# Mutating an antibody Fv against a sensory rhodopsin transducer

Target, the sensory rhodopsin transducer from Caldicellulosiruptor: MKHLGKKVWVIPDGYIPSEGSMSIPGHECLCIVNTGDSDAKVKLTVFFEDREPVESDYFIVKARRTIHTWLNKPELIGGLIIPKEVPYSLVVESDKEIVVQMSRLDTRLGNMALLSVIGFPIE

Starting antibody Fv: VH: QVQLVQSGAEVKKPGASVKVSCKAFGYTFTNNQVHWVRQAPGQGLEWVGWISFYVGYTNYAQKFQGRVTMTRDTSISTAYMELSRLRSDDTAVYYCARKYFPESINDVKEYWGQGTMVTVSS VL: DIQMTQSPSSVSASVGDRVTIACRASQSVDLLVNWYQQRPGKAPQLLIYAADDLVSGVPSRFSGSGSGTDFTLTINSLQPEDFATYYCQQSYSLRRTFGGGTKLEIK

This is the structural model for those sequences.
Amino acid sequence: MKHLGKKVWVIPDGYIPSEGSMSIPGHECLCIVNTGDSDAKVKLTVFFEDREPVESDYFIVKARRTIHTWLNKPELIGGLIIPKEVPYSLVVESDKEIVVQMSRLDTRLGNMALLSVIGFPIE
Amino acid sequence: QVQLVQSGAEVKKPGASVKVSCKAFGYTFTNNQVHWVRQAPGQGLEWVGWISFYVGYTNYAQKFQGRVTMTRDTSISTAYMELSRLRSDDTAVYYCARKYFPESINDVKEYWGQGTMVTVSS
Amino acid sequence: DIQMTQSPSSVSASVGDRVTIACRASQSVDLLVNWYQQRPGKAPQLLIYAADDLVSGVPSRFSGSGSGTDFTLTINSLQPEDFATYYCQQSYSLRRTFGGGTKLEIK
Repeated sequence: MKHLGKKVWVIPDGYIPSEGSMSIPGHECLCIVNTGDSDAKVKLTVFFEDREPVESDYFIVKARRTIHTWLNKPELIGGLIIPKEVPYSLVVESDKEIVVQMSRLDTRLGNMALLSVIGFPIE
Repeated sequence: QVQLVQSGAEVKKPGASVKVSCKAFGYTFTNNQVHWVRQAPGQGLEWVGWISFYVGYTNYAQKFQGRVTMTRDTSISTAYMELSRLRSDDTAVYYCARKYFPESINDVKEYWGQGTMVTVSS
Repeated sequence: DIQMTQSPSSVSASVGDRVTIACRASQSVDLLVNWYQQRPGKAPQLLIYAADDLVSGVPSRFSGSGSGTDFTLTINSLQPEDFATYYCQQSYSLRRTFGGGTKLEIK
């Protein structure tokens, strides 16, 4: 199968909530699928309202596989450290075409607030 | 024209501490990681640790835990590595290194400082 | 920490020869191995990242391969400037580790 999708994706609304009081801790999940026959080398860039952007090193999304990675795990996203409870935007860059989605579960209140958004494809 | 310039050579006695600086010049920086690597005379490269320059998060090699402290001053584009309780086997050249991504997200460059010789002798 | 075992520790070769250097990780590191060249008295220089991607400006006689635990640096048609020490490094873990190095000497 060809690599479906695009090489650059933007998700303007990022926010990693603190854990909350429920049995499932709050988190933000980066979802990437690599539909092609070659591994994809992926890099993240995070933009903030009040400070300079920061970048990850490269990480790998294996050929014909998907990842569902919590953004508070720097070991899984090329050493990138994203502060909790700070608004940010995410740029996802890849050497192969991929499809990108982000989901957030916020459990800080007495209920669960869930959103899921497909990334905006650039090129 | 990206440059990393390190502080000068140091001679220390066992038990002392040393603090090495690494100042960045030139247009650089969405890449946040500053790495420190040392090399004892006639020996191989040894990774000491890294600091996230704008956030200040650190990660150290296991053998240096408790003896190394990495800091930075973002206002002067300078990173620091301090090694305490020095021993003779800490004698080495200490390097800083940073990645840089010029025009393409798929291009990478890595810049190294000139190295700082630290000699620990009685 | 992930151990990187590099072989051979040294190799003698002539200008024009082909040289292969191996690096083995103690666990899978996917494609996240870098290769460095260090000439005597100089800081190391990155040659290859992510196993097989050449840094811009590095001559095409250098190539890398491998994934998982076994990685190879190959130098085709050695030039005088290639006589140096070569190191692999894994960047899979937040705590990087280098191989022990391979000294490439003129025969």

All structures and binding effects described here were predicted by computation, and none was measured. Binder residues are marked HC (heavy chain) or LC (light chain), and numbering is sequential along each chain rather than by an antibody scheme.

The site mixed charged and hydrophobic surface. In the starting model, target Asp57 formed salt bridges with HC Lys99 and LC Arg96, while target Lys41 paired with LC Asp52 and LC Asp53. HC Thr30 made a backbone-to-backbone hydrogen bond with target Glu55. HC Phe101 and LC Tyr49 lay against target Tyr58, leucines of CDR-L1 covered target Ile60, and CDR-H2 gathered around target Ile81.

Each candidate was built on, and compared with, the best design so far, called the template.

## 1. LC L31F/Y49N

With LC L31F/Y49N, predicted binding was greatly diminished, and the starting design remained the template. LC Leu31, in CDR-L1, had rested against target Asp39 and Ile60, and framework residue LC Tyr49 against target Tyr58.

The candidate could not be placed reliably on the target, so its contacts were unknown. A bulky ring replacing leucine or the loss of tyrosine's aromatic surface could each have hurt, but the pair did not separate these possibilities.

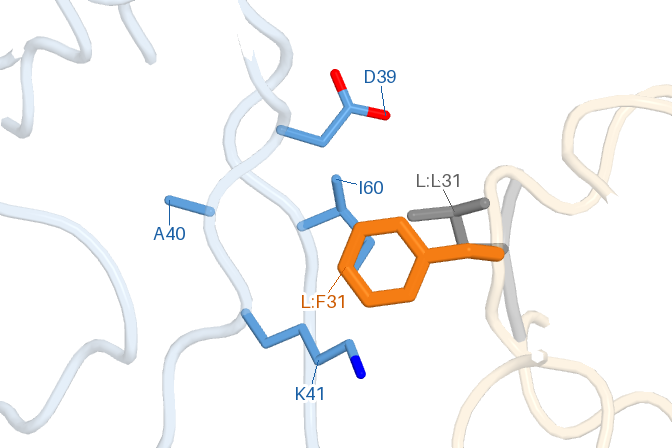
LC L31F near target Asp39, Lys41 and Ile60, with the old side chain in gray, the new one in orange and target residues in blue. Each close-up shows one of several predicted models, with close polar atoms joined by dashes; the description keeps to bonds found in a majority of the models.

## 2. HC I105M

HC I105M was predicted to make the Fv bind worse and was not kept. In CDR-H3, HC Ile105 had contacted target Glu93 and hydrogen-bonded through its backbone to target Tyr58. Methionine is longer and more flexible than the branched isoleucine, but the modelled pose was too uncertain for contacts to explain the decline.

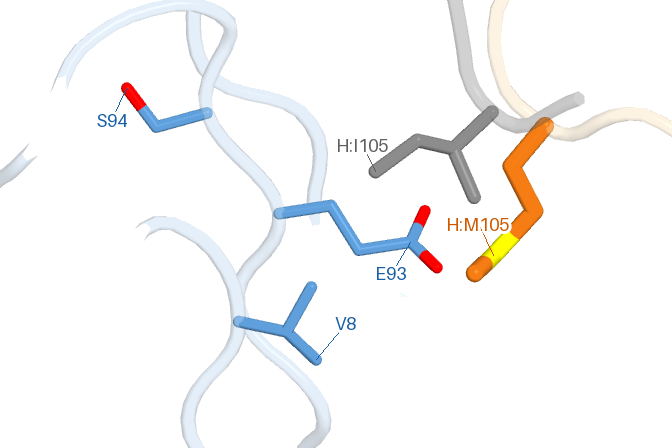
HC I105M laid onto the earlier design's pose, beside target Val8, Glu93 and Ser94.

## 3. HC S52D

Candidate HC S52D had far higher computed affinity than the template and replaced it. In CDR-H2, HC Ser52 had only grazed target Ile81, whereas aspartate packed against it. Elsewhere, HC Asn31 gained a hydrogen bond to the backbone of target Glu55, while HC Tyr54 lost contact with target Val54 and LC Leu31 with target Asp39.

A carboxylate is not an obvious partner for isoleucine, and no new salt bridge appeared. The larger residue may have settled the neighbouring loops differently, although the contacts only partly explained so large a gain.

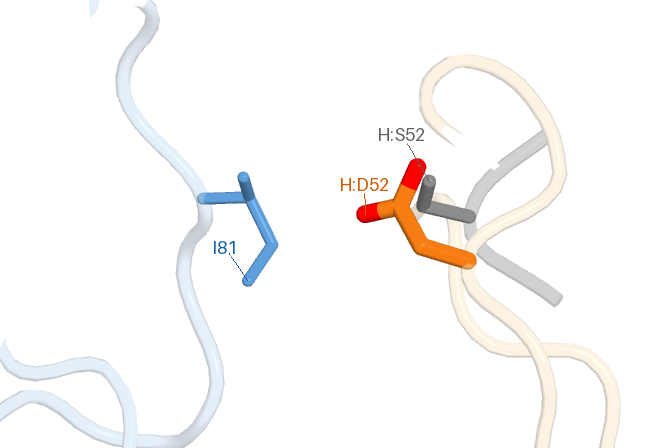
HC S52D beside target Ile81.

## 4. LC D30F

In the presence of LC D30F, modelled binding fell sharply, so the template stood. LC Asp30, in CDR-L1, had touched target Ile60 and formed a salt bridge with target Lys62. Phenylalanine lay against both but could not pair with the charge.

Target Kls41 also lost its packing with LC Leu31 and LC Ala50, and its hydrogen bond to the latter's backbone. Added hydrophobic surface was apparently a poor exchange for the ion pair and these nearby contacts.

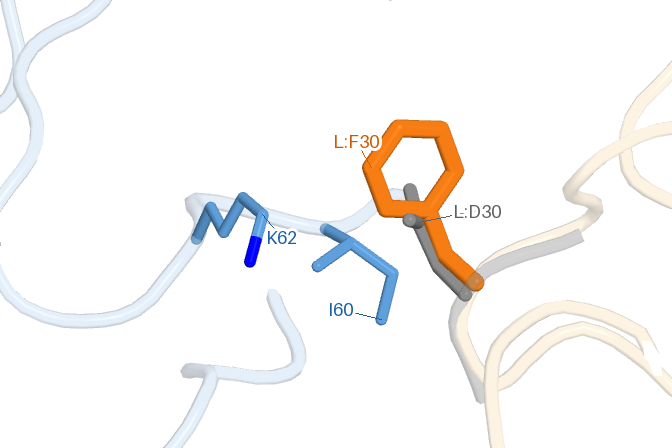
LC D30F with target Ile60 and Lys62.

## 5. HC N32P

HC N32P made the Fv bind better in the prediction and was carried forward with HC S52D. HC Asn32, in CDR-H1, had leaned on target Val54, while proline merely brushed target Glu55.

Around it, target Glu55 gained a hydrogen bond with the backbone of HC Phe101, and HC Asn31 exchanged its hydrogen bond to that glutamate for packing. HC Tyr54 returned to target Val54 and gave up a hydrogen bond to target Arg51, while HC Asp52 eased off target Ile81. Because proline restricts the backbone, the benefit plausibly came from loop shape.

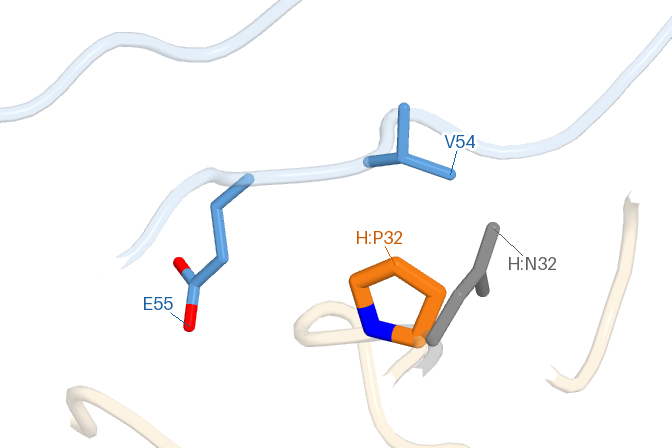
HC N32P near target Val54 and Glu55.

## 6. HC N31H/Q33R

Candidate HC N31H/Q33R had lower predicted affinity than the template and was set aside. In CDR-H1, HC His31 kept the asparagine's hydrogen bond to target Asp57, added one to the backbone of target Glu55, and lay against target Ser56 and Asp57. HC Gln33 had scarcely reached the target, but arginine formed a salt bridge with target Asp57 and hydrogen bonds to the backbone of target Gly78 and Gly79.

However, the backbone hydrogen bonds from HC Phe101 to target Glu55 and from LC Ala50 to target Lys41 disappeared, as did LC Leu31's contact with that lysine. The new interactions may have come at the expense of the overall fit.

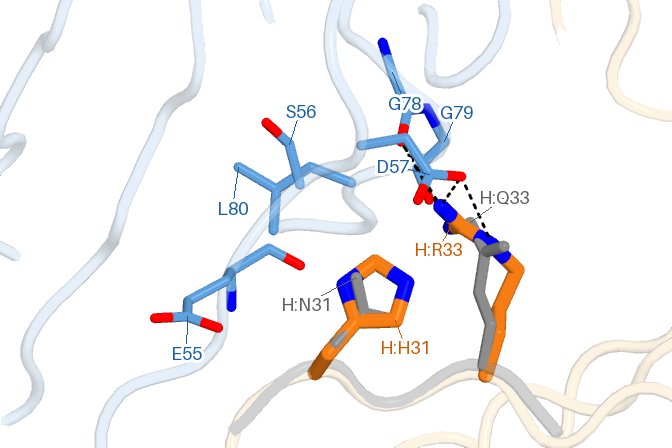
HC N31H/Q33R with target Glu55, Ser56, Asp57, Gly78 and Gly79.

## 7. HC F101M/LC D53E

With HC F101M/LC D53E, binding appeared diminished in the model, and neither mutation was retained. The ring of HC Phe101, in CDR-H3, had spanned target Lys43, Glu55 and Tyr58. Methionine reached only the glutamate and lacked the backbone hydrogen bond to it.

In CDR-L2, LC Glu53 preserved the salt bridge to target Lys41 but brought its negative charge close to target Asp95. HC Val108 gained contact with target Tyr58, while LC Leu31 and LC Ala50 lost contacts. Reduced aromatic packing and charge repulsion were both plausible costs.

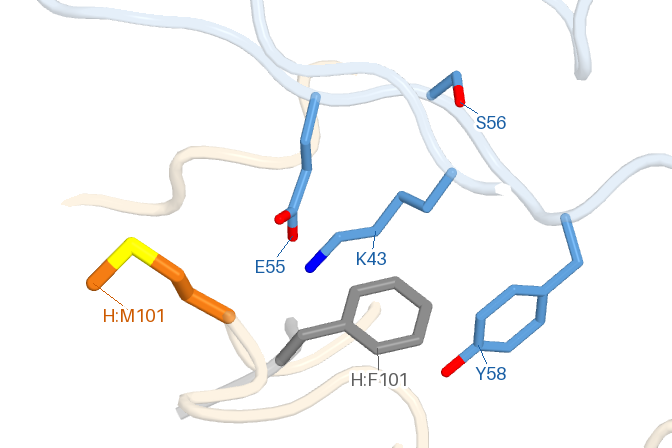
HC F101M beside target Lys43, Glu55, Ser56 and Tyr58.

## 8. LC A50V/D53Y

LC A50V/D53Y was predicted to make little difference to binding, leaving the template in place. In CDR-L2, valine reproduced alanine's backbone hydrogen bond to target Lys41 and its packing against target Lys41 and Tyr58. LC Tyr53 gave up the aspartate's salt bridge and hardly met the lysine, while HC Trp50 gained contact with target Gly79.

That salt bridge may have been dispensable because LC Asp52 also paired with target Lys41, or gains and losses may have cancelled.

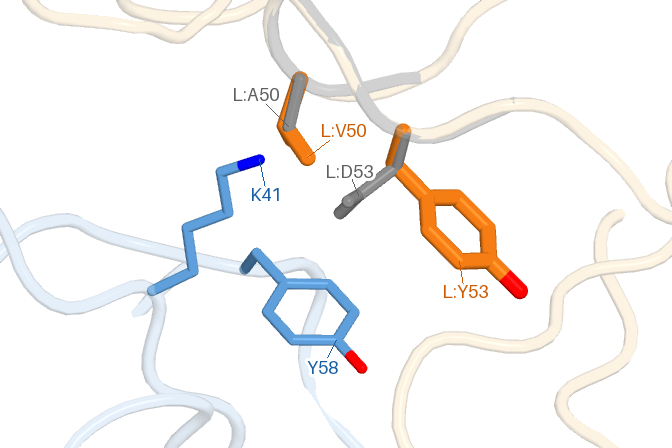
LC A50V/D53Y with target Lys41 and Tyr58.

## 9. HC N106F/LC Y49N

Candidate HC N106F/LC Y49N had computed affinity similar to the template's and was not adopted. In CDR-H3, HC Asn106 had only skimmed target Tyr58 and Asp95, whereas phenylalanine rested on the aspartate. LC Asn49 lost most of the tyrosine's contact with target Tyr58, and HC Phe101 lost its backbone hydrogen bond to target Glu55.

The effects may have offset each other. Tolerance of LC Y49N here also cast suspicion on LC L31F in candidate 1, although the backgrounds differed.

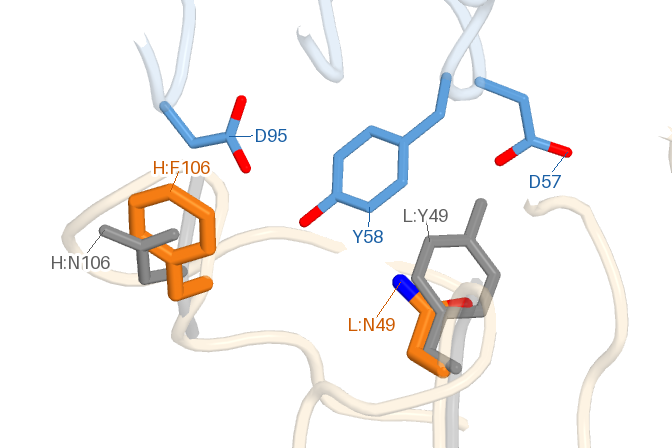
HC N106F/LC Y49N near target Asp57, Tyr58 and Asp95.

## 10. HC Q33L

In the presence of HC Q33L, predicted binding weakened, and the template kept its glutamine. That CDR-H1 residue had lightly touched target Asp57, Gly78 and Gly79, and leucine only grazed the aspartate.

HC Asp52 regained contact with target Ile81, but HC Lys99 lost its salt bridge to target Asp57. A nonpolar neighbour may have disfavoured that ion pair, which would explain why a residue with so little direct contact mattered.

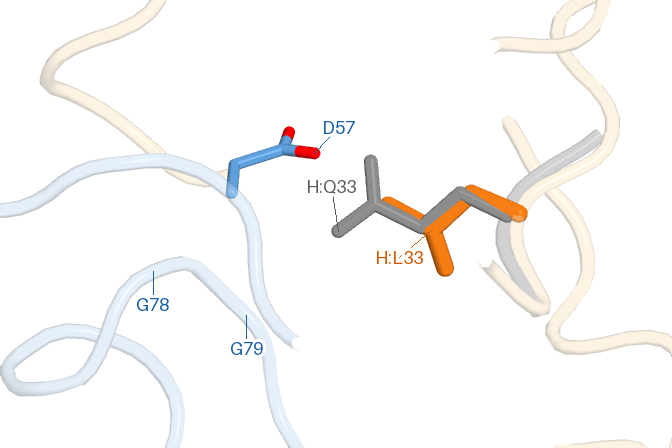
HC Q33L beside target Asp57, Gly78 and Gly79.

## 11. HC P32K/F101R

HC P32K/F101R was predicted to make the Fv bind far worse and was dropped. It removed both the CDR-H1 proline beside target Glu55 and the CDR-H3 ring that covered target Lys43, Glu55 and Tyr58.

No dependable pose emerged, so explanations remained speculative. Lysine may have loosened the loop, and arginine may have placed a positive charge near target Lys43.

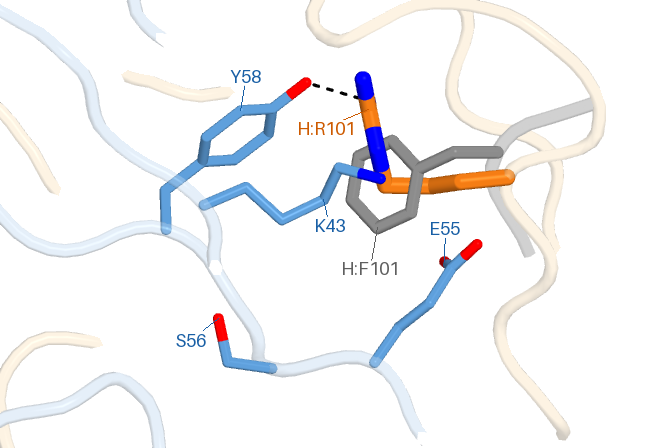
HC F101R with target Lys43, Glu55, Ser56 and Tyr58.

## 12. HC N106S/LC D30G

Candidate HC N106S/LC D30G had lower modelled affinity, so the template was unchanged. HC Ser106, like the asparagine before it, made only glancing contact. LC Gly30 lost both the packing against target Ile60 and the salt bridge to target Lys62.

The pair did not isolate either mutation, but the result agreed with candidate 4 in suggesting that LC Asp30 was worth keeping.

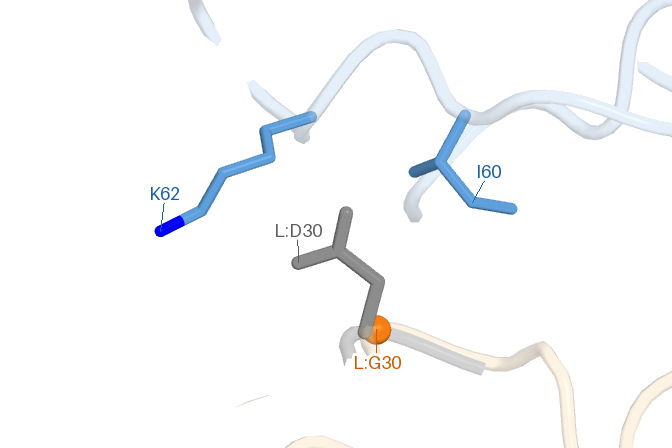
LC D30G near target Ile60 and Lys62.

## 13. HC V55Y

With HC V55Y, computed binding was diminished, and valine stayed. HC Val55, in CDR-H2, had sat against target Ile81. Tyrosine kept that contact, reached target Pro83 and hydrogen-bonded to target Arg51. HC Asp52 and LC Leu31 also gained packing, on target Ile81 and Asp39 respectively.

These added contacts did not explain the decline. The large ring may have carried a cost in strain or in removing water from polar groups.

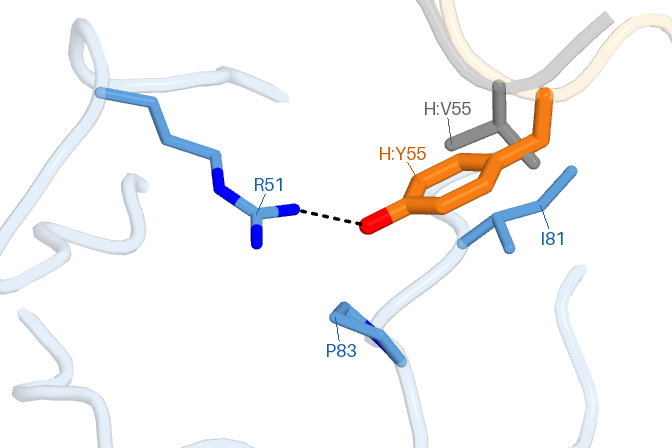
HC V55Y with target Arg51, Ile81 and Pro83.

## 14. HC Y57K/LC L94Y

HC Y57K/LC L94Y made the Fv bind worse in the prediction and was not carried forward. In CDR-H2, lysine contacted target Ile81 as tyrosine had. In CDR-L3, LC Leu94 had touched target Glu75, and tyrosine added target Pro74, Gly79 and a hydrogen bond to the glutamate's backbone. HC Pro32 and HC Asp52 gained packing too.

Again the contacts offered no clear cause. Lysine may have been a poorer cover for isoleucine than an aromatic ring, but either mutation could have been responsible.

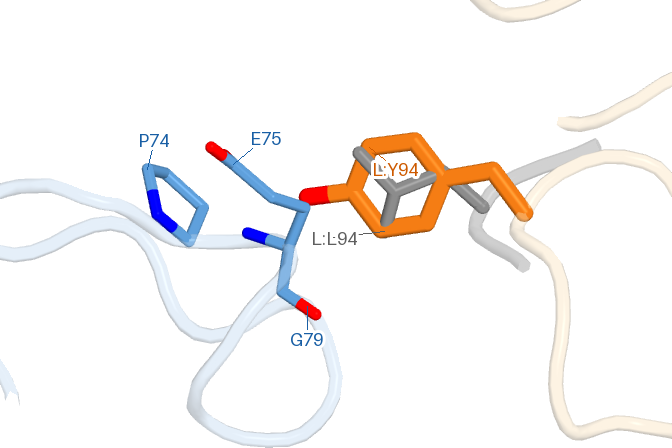
LC L94Y beside target Pro74, Glu75 and Gly79.

## 15. HC I105M/N106H

Candidate HC I105M/N106H had higher predicted affinity and became the template. In CDR-H3, HC Ile105 had nestled among target Val42, Lys43, Tyr58, Glu93 and Ser94. Methionine kept these contacts and the backbone hydrogen bond to target Tyr58, extended to target Lys41, and added a backbone hydrogen bond to target Glu93. HC His106 lay against target Asp95, which asparagine had hardly reached.

HC I105M alone had fared worse in candidate 2. Its effect may therefore have depended on the histidine or on the intervening HC S52D and HC N32P, or the histidine may have supplied the gain.

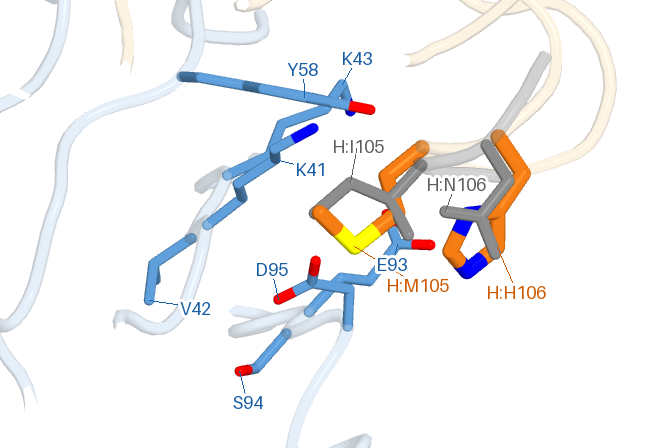
HC I105M/N106H among target Lys41, Val42, Lys43, Tyr58, Glu93, Ser94 and Asp95.

## 16. HC N31R

In the presence of HC N31R, modelled binding declined, and the template was retained. HC Asn31, in CDR-H1, had contacted target Glu55 and hydrogen-bonded to target Asp57. Arginine stretched along target Glu55, Ser56 and Asp57, forming a salt bridge with the last.

Meanwhile HC Lys99 lost its own bridge to that aspartate, and HC Phe101 lost its backbone hydrogen bond to target Glu55 and its packing against target Tyr58. The arginine seemed to compete for a charge that already had partners.

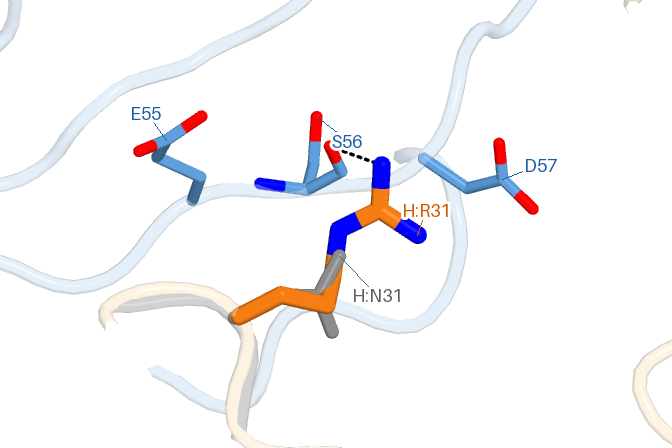
HC N31R with target Glu55, Ser56 and Asp57.

## What the predictions favored

The best design was candidate 15, which carried HC N32P/S52D/I105M/N106H with an unchanged light chain. It was predicted to bind far better than the start, with a confidently modelled interface.

Final Fv: VH: QVQLVQSGAEVKKPGASVKVSCKAFGYTFTNPQVHWVRQAPGQGLEWVGWIDFYVGYTNYAQKFQGRVTMTRDTSISTAYMELSRLRSDDTAVYYCARKYFPESMHDVKEYWGQGTMVTVSS VL: DIQMTQSPSSVSASVGDRVTIACRASQSVDLLVNWYQQRPGKAPQLLIYAADDLVSGVPSRFSGSGSGTDFTLTINSLQPEDFATYYCQQSYSLRRTFGGGTKLEIK

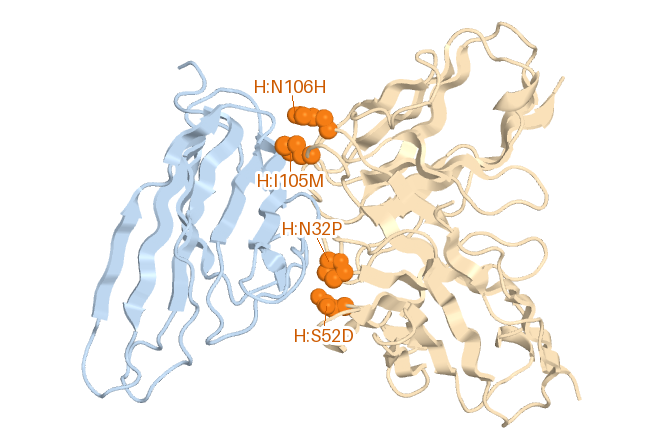
The final complex, with the target in pale blue, the binder in pale orange and side chains that differ from the start as orange spheres.

The predictions favored matched charges: HC Lys99 and LC Arg96 at target Asp57, LC Asp30 at target Lys62, and CDR-L2 aspartates at target Lys41, although LC Asp53 was replaceable in one pairing. Aromatic and aliphatic side chains supplied much of the packing. HC Phe101 spanned target Lys43, Glu55 and Tyr58, LC Leu31 and LC Leu32 covered target Ile60, and compact HC Val55 joined HC Tyr57 at target Ile81.

The predicted gains came with aspartate at HC 52, proline at HC 32, and methionine with histidine at HC 105 and 106, facing target Lys41 to Lys43 and Glu93 to Asp95. Backbone hydrogen bonds from HC Thr30, HC Phe101, HC Met105 and LC Ala50 completed the interface.

The predictions disfavored removing LC Asp30, enlarging HC Val55 to tyrosine, and both pairs that replaced HC Phe101. Near target Asp57 they preferred the neutral amides HC Asn31 and HC Gln33 to every replacement tried. Extra contacts alone were a poor guide to predicted affinity, especially when they displaced interactions already in place.